The target is a putative beta-lactamase-inhibitor-like PepSY-like domain-containing protein from Sphingobacteriaceae.

Target sequence: MKSLLKITLSVLLLFTITTAPAQDKAVSFTRLPAKAQAFVKKHFSEKEVVKVSMDTEYLFKKEYEVTLRSGSNIEFDADGAWKKVEMKGSPVPAILIPATITQYIHKSFPNTFVKGIVKNRNGYEIEISNGLDLEFTNEGKFIRIDD

Starting minibinder: GKKKGKKGKKEEKKERKKKEKKLRKQFINFVLLRILQVLLGMKLMLKELKEKIKNGGEGLKEFVKELLKHLAIIIIVAVIQIIAQYIKYIAQLQ

The predicted pose of the binder on its target:
Amino acid sequence: MKSLLKITLSVLLLFTITTAPAQDKAVSFTRLPAKAQAFVKKHFSEKEVVKVSMDTEYLFKKEYEVTLRSGSNIEFDADGAWKKVEMKGSPVPAILIPATITQYIHKSFPNTFVKGIVKNRNGYEIEISNGLDLEFTNEGKFIRIDD
Amino acid sequence: GKKKGKKGKKEEKKERKKKEKKLRKQFINFVLLRILQVLLGMKLMLKELKEKIKNGGEGLKEFVKELLKHLAIIIIVAVIQIIAQYIKYIAQLQ
Repeated sequence: MKSLLKITLSVLLLFTITTAPAQDKAVSFTRLPAKAQAFVKKHFSEKEVVKVSMDTEYLFKKEYEVTLRSGSNIEFDADGAWKKVEMKGSPVPAILIPATITQYIHKSFPNTFVKGIVKNRNGYEIEISNGLDLEFTNEGKFIRIDD
Repeated sequence: GKKKGKKGKKEEKKERKKKEKKLRKQFINFVLLRILQVLLGMKLMLKELKEKIKNGGEGLKEFVKELLKHLAIIIIVAVIQIIAQYIKYIAQLQ
């Protein structure tokens, strides 16, 4: 049937034009979700932003990465909520770290500071200045030291 | 230099993990897209089948045979492309 052939050829054409993988795309600061723009302005400075990247996480879902002049890096989800903050040359802003985690690190790892924080669905991953990676629950309870 | 202290080795591991996550995401997105495209083709063919039945169903048996042949072609090509993309993905992890 003529209509079935047309459908088949159309789908095969879609296969052909969609073979290339999604690529990271440099975008302007204003392309960030409003929530992410506000976060950068509040905790850092728009003037320090040297690169904003946009990428497709899983089909139709965006994620964003902001690189600062220091080399520090912030990742945001599609809604503009931060997912990851990695700092160069200064600590992660204390307000981003749950107080229970800060208290544990101060007690258990004196003379360190937080270099990185990743917020996952199930908890937090913290990198401290001595190179250790620590895992905590959403409630801020220590789980383990990663290698 | 190629000085790899404890910090240099840790940064290298982070970069590799980030690259691997990106490659995995690209492959998964490719597979999901092929699945959606096959489902679109199936939906359009079922719409044509409904119209065939609505218009009296003349030659319905032969139409169903041709429909299954066209759907098989779409699925086979999608599977071949997914296998090729998987091989590419594995090669890129090295």

Every structure and every effect on binding described here is a computer prediction, not a measurement.

Would the Arg34Thr mutant be expected to bind less well than the starting design? Yes, less well. In the binder's first helix, Arg34 lies against target Phe15 and hydrogen-bonds to its backbone and to Thr18. Threonine still touches Phe15 but loses these bonds, probably because it is too short. The starting design remains the current lead.

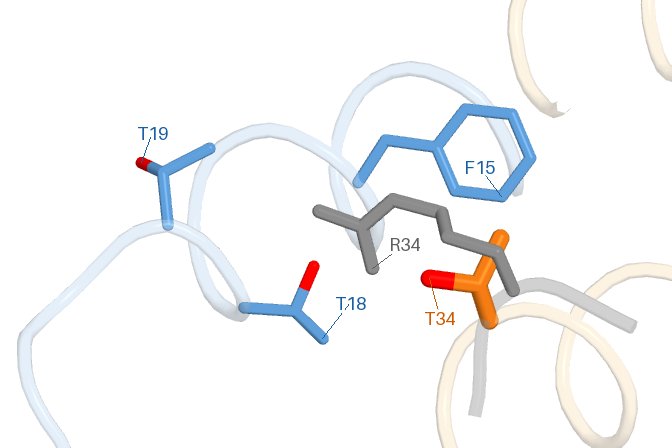
Arg34Thr beside target Phe15, Thr18 and Thr19, with the old side chain gray, the new one orange and target residues blue. Here and below, any dashes link polar atoms that lie close in one sampled model; only those that persist from model to model count as bonds in the text.

Does Lys7Pro together with Asn29Asp represent an improvement in predicted binding? Yes, an improvement, and both replacements enter the current lead. Both are in the first helix, where position 7 has no lasting target contact before or after. Asn29 touches target Tyr58 and hydrogen-bonds to the backbone of Glu57 and Leu59. Aspartate bonds to the backbone of Tyr58 and Leu59 and nestles against Glu57, Tyr58 and Phe60. A closer fit to this loop may explain the gain, though this mutant alone cannot separate the two replacements.

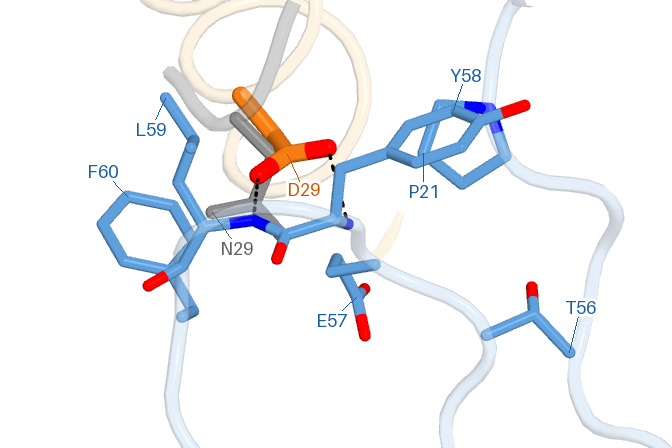
Asn29Asp beside the target loop from Thr56 to Phe60.

What happens to predicted binding if we go with Asp29Arg? It gets much weaker. Arginine keeps only a contact with target Tyr58 and gives up the backbone hydrogen bonds. The loop is acidic, but its backbone NH groups probably want a compact acceptor, which arginine cannot supply.

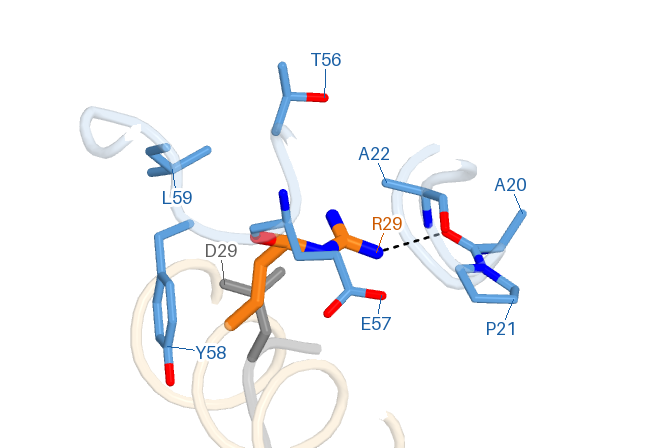
Asp29Arg near target Pro21, Glu57, Tyr58 and Leu59.

If Gln37Leu and Leu44Met were made in the first helix, would binding suffer? No, it is predicted to hold steady, and neither is kept. Gln37 touches target Phe15 and hydrogen-bonds to Thr18, whereas leucine trades that bond for contact with Leu14. Met44 rests on target Ile7 just as leucine does. Added nonpolar contact may offset the lost bond.

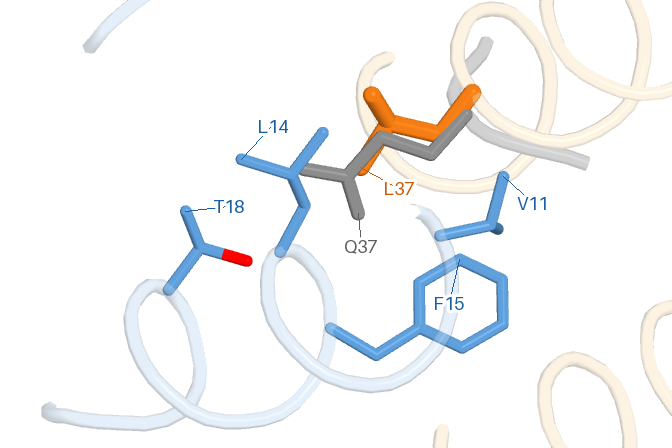
Gln37Leu beside target Leu14, Phe15 and Thr18.

Is complex formation favoured or disfavoured by Lys18Arg? Disfavoured, according to the prediction. At this first-helix position, lysine and arginine both form salt bridges with target Glu65 and Glu75, so the contacts do not explain the drop. Lys18 stays.

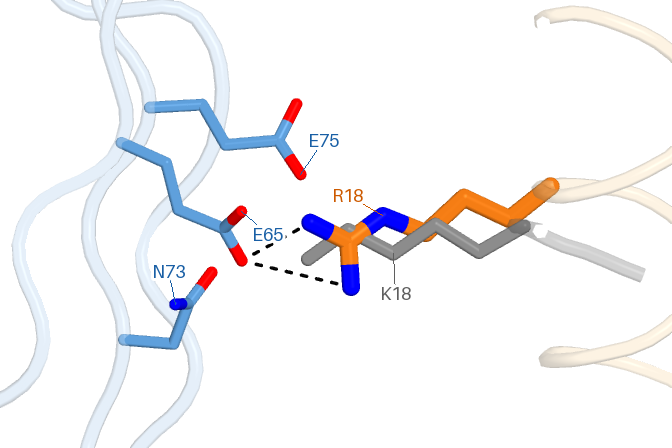
Lys18Arg near target Glu65, Asn73 and Glu75.

Would the Glu11Gln mutant bind less well than the current lead? No, it is predicted to bind about as well, and the lead is unchanged. Early in the first helix, Glu11 pairs with target Lys88 but also sits near the like charges of Glu86 and Glu127. Neutral glutamine has no persistent partner, so losing the attraction and the repulsion may roughly cancel.

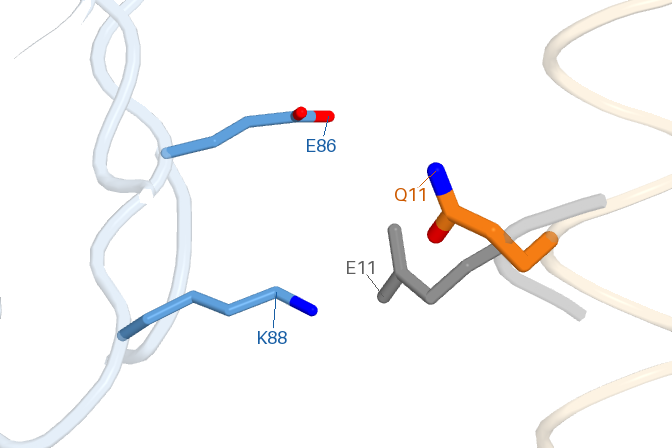
Glu11Gln near target Glu86 and Lys88.

Does Asp29Asn represent an improvement in predicted binding? No, a regression. Asparagine still touches target Tyr58 and bonds to the Leu59 backbone, but loses the Tyr58 backbone bond and the contacts with Glu57 and Phe60. Because binder Pro7 remains in place, this reversal shows that aspartate itself helps, plausibly because a carboxylate accepts hydrogen bonds better than an amide.

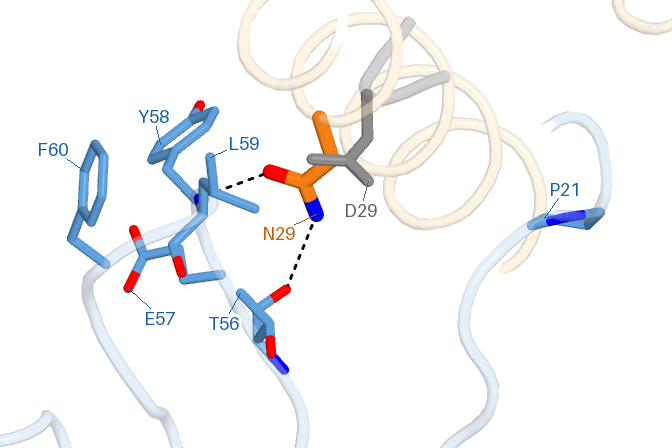
Asp29Asn beside target Glu57, Tyr58, Leu59 and Phe60.

What does Gln26Tyr do to binding? It is predicted to weaken it sharply. Gln26, about a helical turn from Asp29, touches target Pro21 and Glu57. Tyrosine keeps Pro21 and gains a hydrogen bond to the Thr19 backbone, but lets go of Glu57. Binder Asp29 also loses Glu57, and binder Leu33 loses Tyr58, suggesting that the bulky ring unsettles its neighbours.

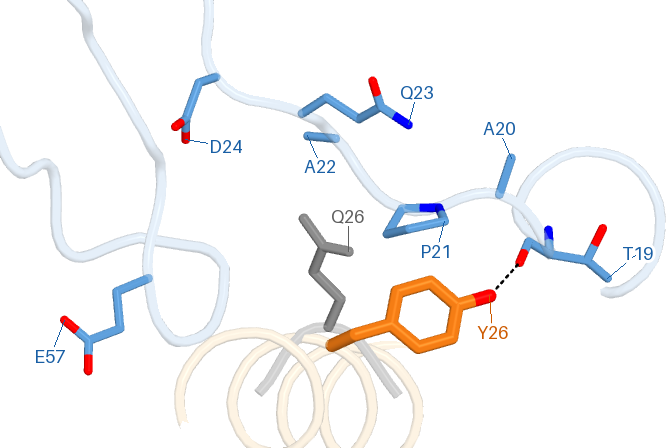
Gln26Tyr near target Thr19, Pro21 and Glu57.

If Lys25Ala were made, would binding suffer? Yes, badly, in the model. From the first helix, Lys25 forms salt bridges with target Asp55 and Glu63 and lies along Glu57 and Phe60. Alanine retains only Glu57, and binder Asp29 loses touch with Glu57 and Phe60. Both the charge and the reach of lysine probably help hold this loop.

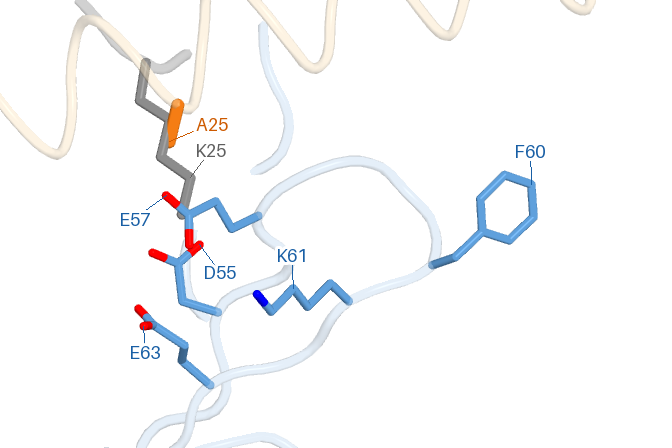
Lys25Ala near target Asp55, Glu57, Phe60 and Glu63.

Is complex formation favoured or disfavoured by Asp29Ser with Ile74Asp? The prediction strongly disfavours it. Of aspartate's loop contacts, serine keeps only the bond to the target's Tyr58 backbone. In the binder's second helix, Ile74 sits against Thr8, Val11 and Phe15 of the target helix, while Asp74 merely grazes Thr8 and Leu12. A charge on this greasy surface is likely costly, but either replacement could be responsible.

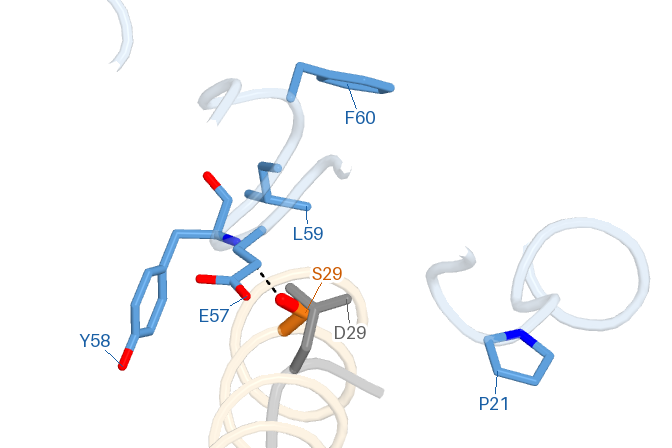
Asp29Ser beside target Glu57, Tyr58, Leu59 and Phe60.

Would a mutant carrying Lys10Asn and Asp29Leu bind less well than the current lead? Yes, far less well, by prediction. Near the start of the first helix, Lys10 forms salt bridges with target Glu127 and Asp133 and bonds to the Gly131 backbone, and asparagine keeps none of this. Leu29 touches only target Tyr58, and its side chain cannot hydrogen-bond. Both losses may matter, in unknown proportions.

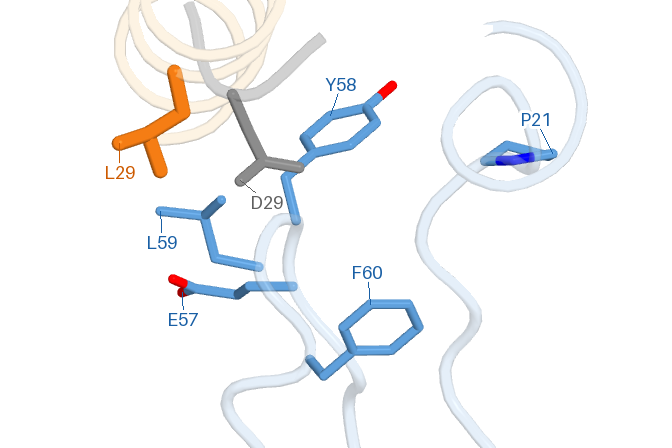
Asp29Leu near target Pro21, Tyr58 and Leu59.

Does Asp29Arg combined with Glu66Ala improve predicted binding? No, it is a regression. Arginine again forfeits the backbone bonds, this time only brushing target Ala22, Glu57 and Leu59. Position 66, in the second helix, touches target Met1 as either glutamate or alanine. Arginine is the likely cause, given its effect alone, though the contacts do not show why the drop is smaller here.

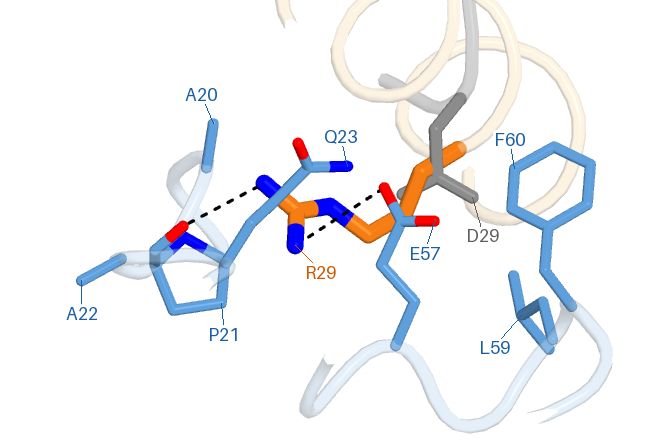
Asp29Arg near target Ala22, Glu57 and Leu59.

What happens to predicted binding if we go with Glu48Ala? It improves, and this mutant becomes the current lead. Late in the first helix, Glu48 touches and hydrogen-bonds to target Ser3, whereas alanine makes only glancing contact with Ser3 and Ile7. Farther away, binder Lys22 gains a salt bridge with target Glu57. The local contacts do not explain the gain, but removing a charge beside the largely nonpolar target helix may help.

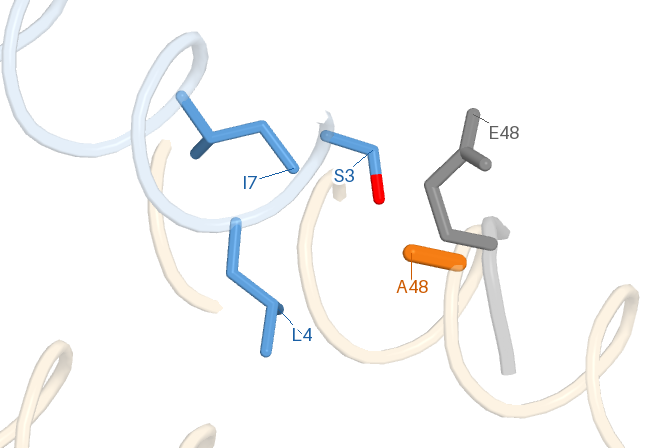
Glu48Ala beside target Ser3, Leu4 and Ile7.

If Leu33Gln and His70Thr were made, would binding suffer? Yes, it is predicted to suffer severely. In the first helix, Leu33 lies against target Thr18, Tyr58 and Leu59. In the second, His70 rests on target Leu4, Leu5 and Thr8 and hydrogen-bonds to Thr8. The model cannot place the mutant reliably, so its new contacts are unknown. A more polar residue at 33 and a smaller one at 70 could each be to blame.

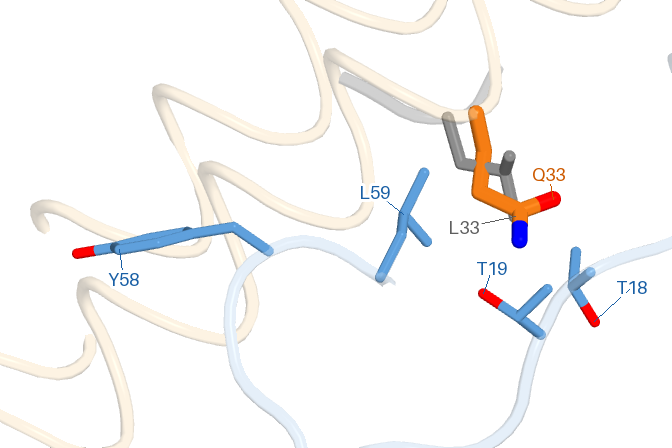
Leu33Gln with target Thr18, Thr19, Tyr58 and Leu59.

Is complex formation favoured or disfavoured by Asp29Trp? Strongly disfavoured, in the prediction. Tryptophan leans on target Tyr58 and Leu59 but loses aspartate's backbone bonds and its contacts with Pro21, Glu57 and Phe60. Binder Lys22 also loses its salt bridges to target Asp55 and Glu57. Here, too, the loop seems to prefer a small, charged acceptor.

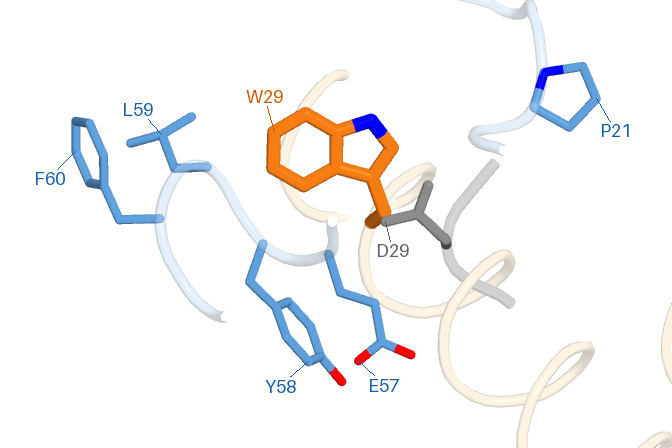
Asp29Trp near target Pro21, Tyr58, Leu59 and Phe60.

The best design overall carries Lys7Pro, Asn29Asp and Glu48Ala. It is predicted to bind far better than the starting design, with a confidently modelled interface.

Final sequence: GKKKGKPGKKEEKKERKKKEKKLRKQFIDFVLLRILQVLLGMKLMLKALKEKIKNGGEGLKEFVKELLKHLAIIIIVAVIQIIAQYIKYIAQLQ

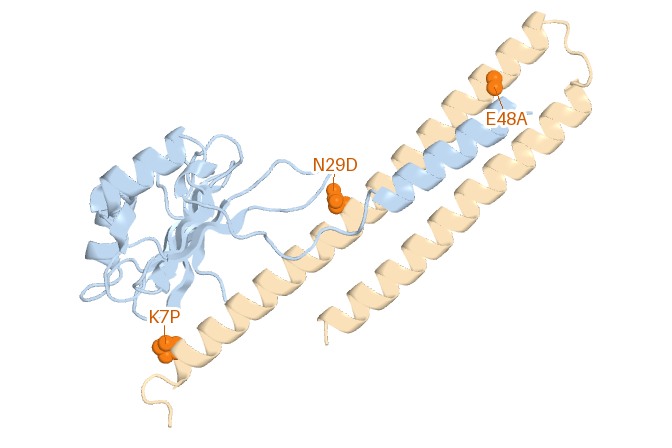
The whole final complex, with the target pale blue, the binder pale orange and the side chains changed from the start as orange spheres.

The predictions favour aspartate at binder position 29, bonded to the backbone of target Tyr58 and Leu59. Asparagine, arginine and tryptophan all fare worse there, as do serine and leucine in double mutants. Around it, they favour Lys25 for the acidic loop, glutamine over bulky tyrosine at 26, and Arg34 reaching target Phe15 and Thr18.

Binder lysines 10, 14, 18 and 22 meet the target's acidic residues. Lysine is preferred to arginine at 18, while the case for Lys10 rests on a double mutant and positions 14 and 22 are untested. Binder Leu33, His70 and Ile74 cover largely nonpolar target surface and appear worth keeping, although each is changed only alongside another residue. Alanine is favoured over glutamate at 48, while Gln11 and the Leu37 and Met44 pair make little difference.

The predictions argue against crowding the loop around Tyr58, shortening Lys25 or Arg34 and, more tentatively, placing acidic side chains against the target's hydrophobic helix.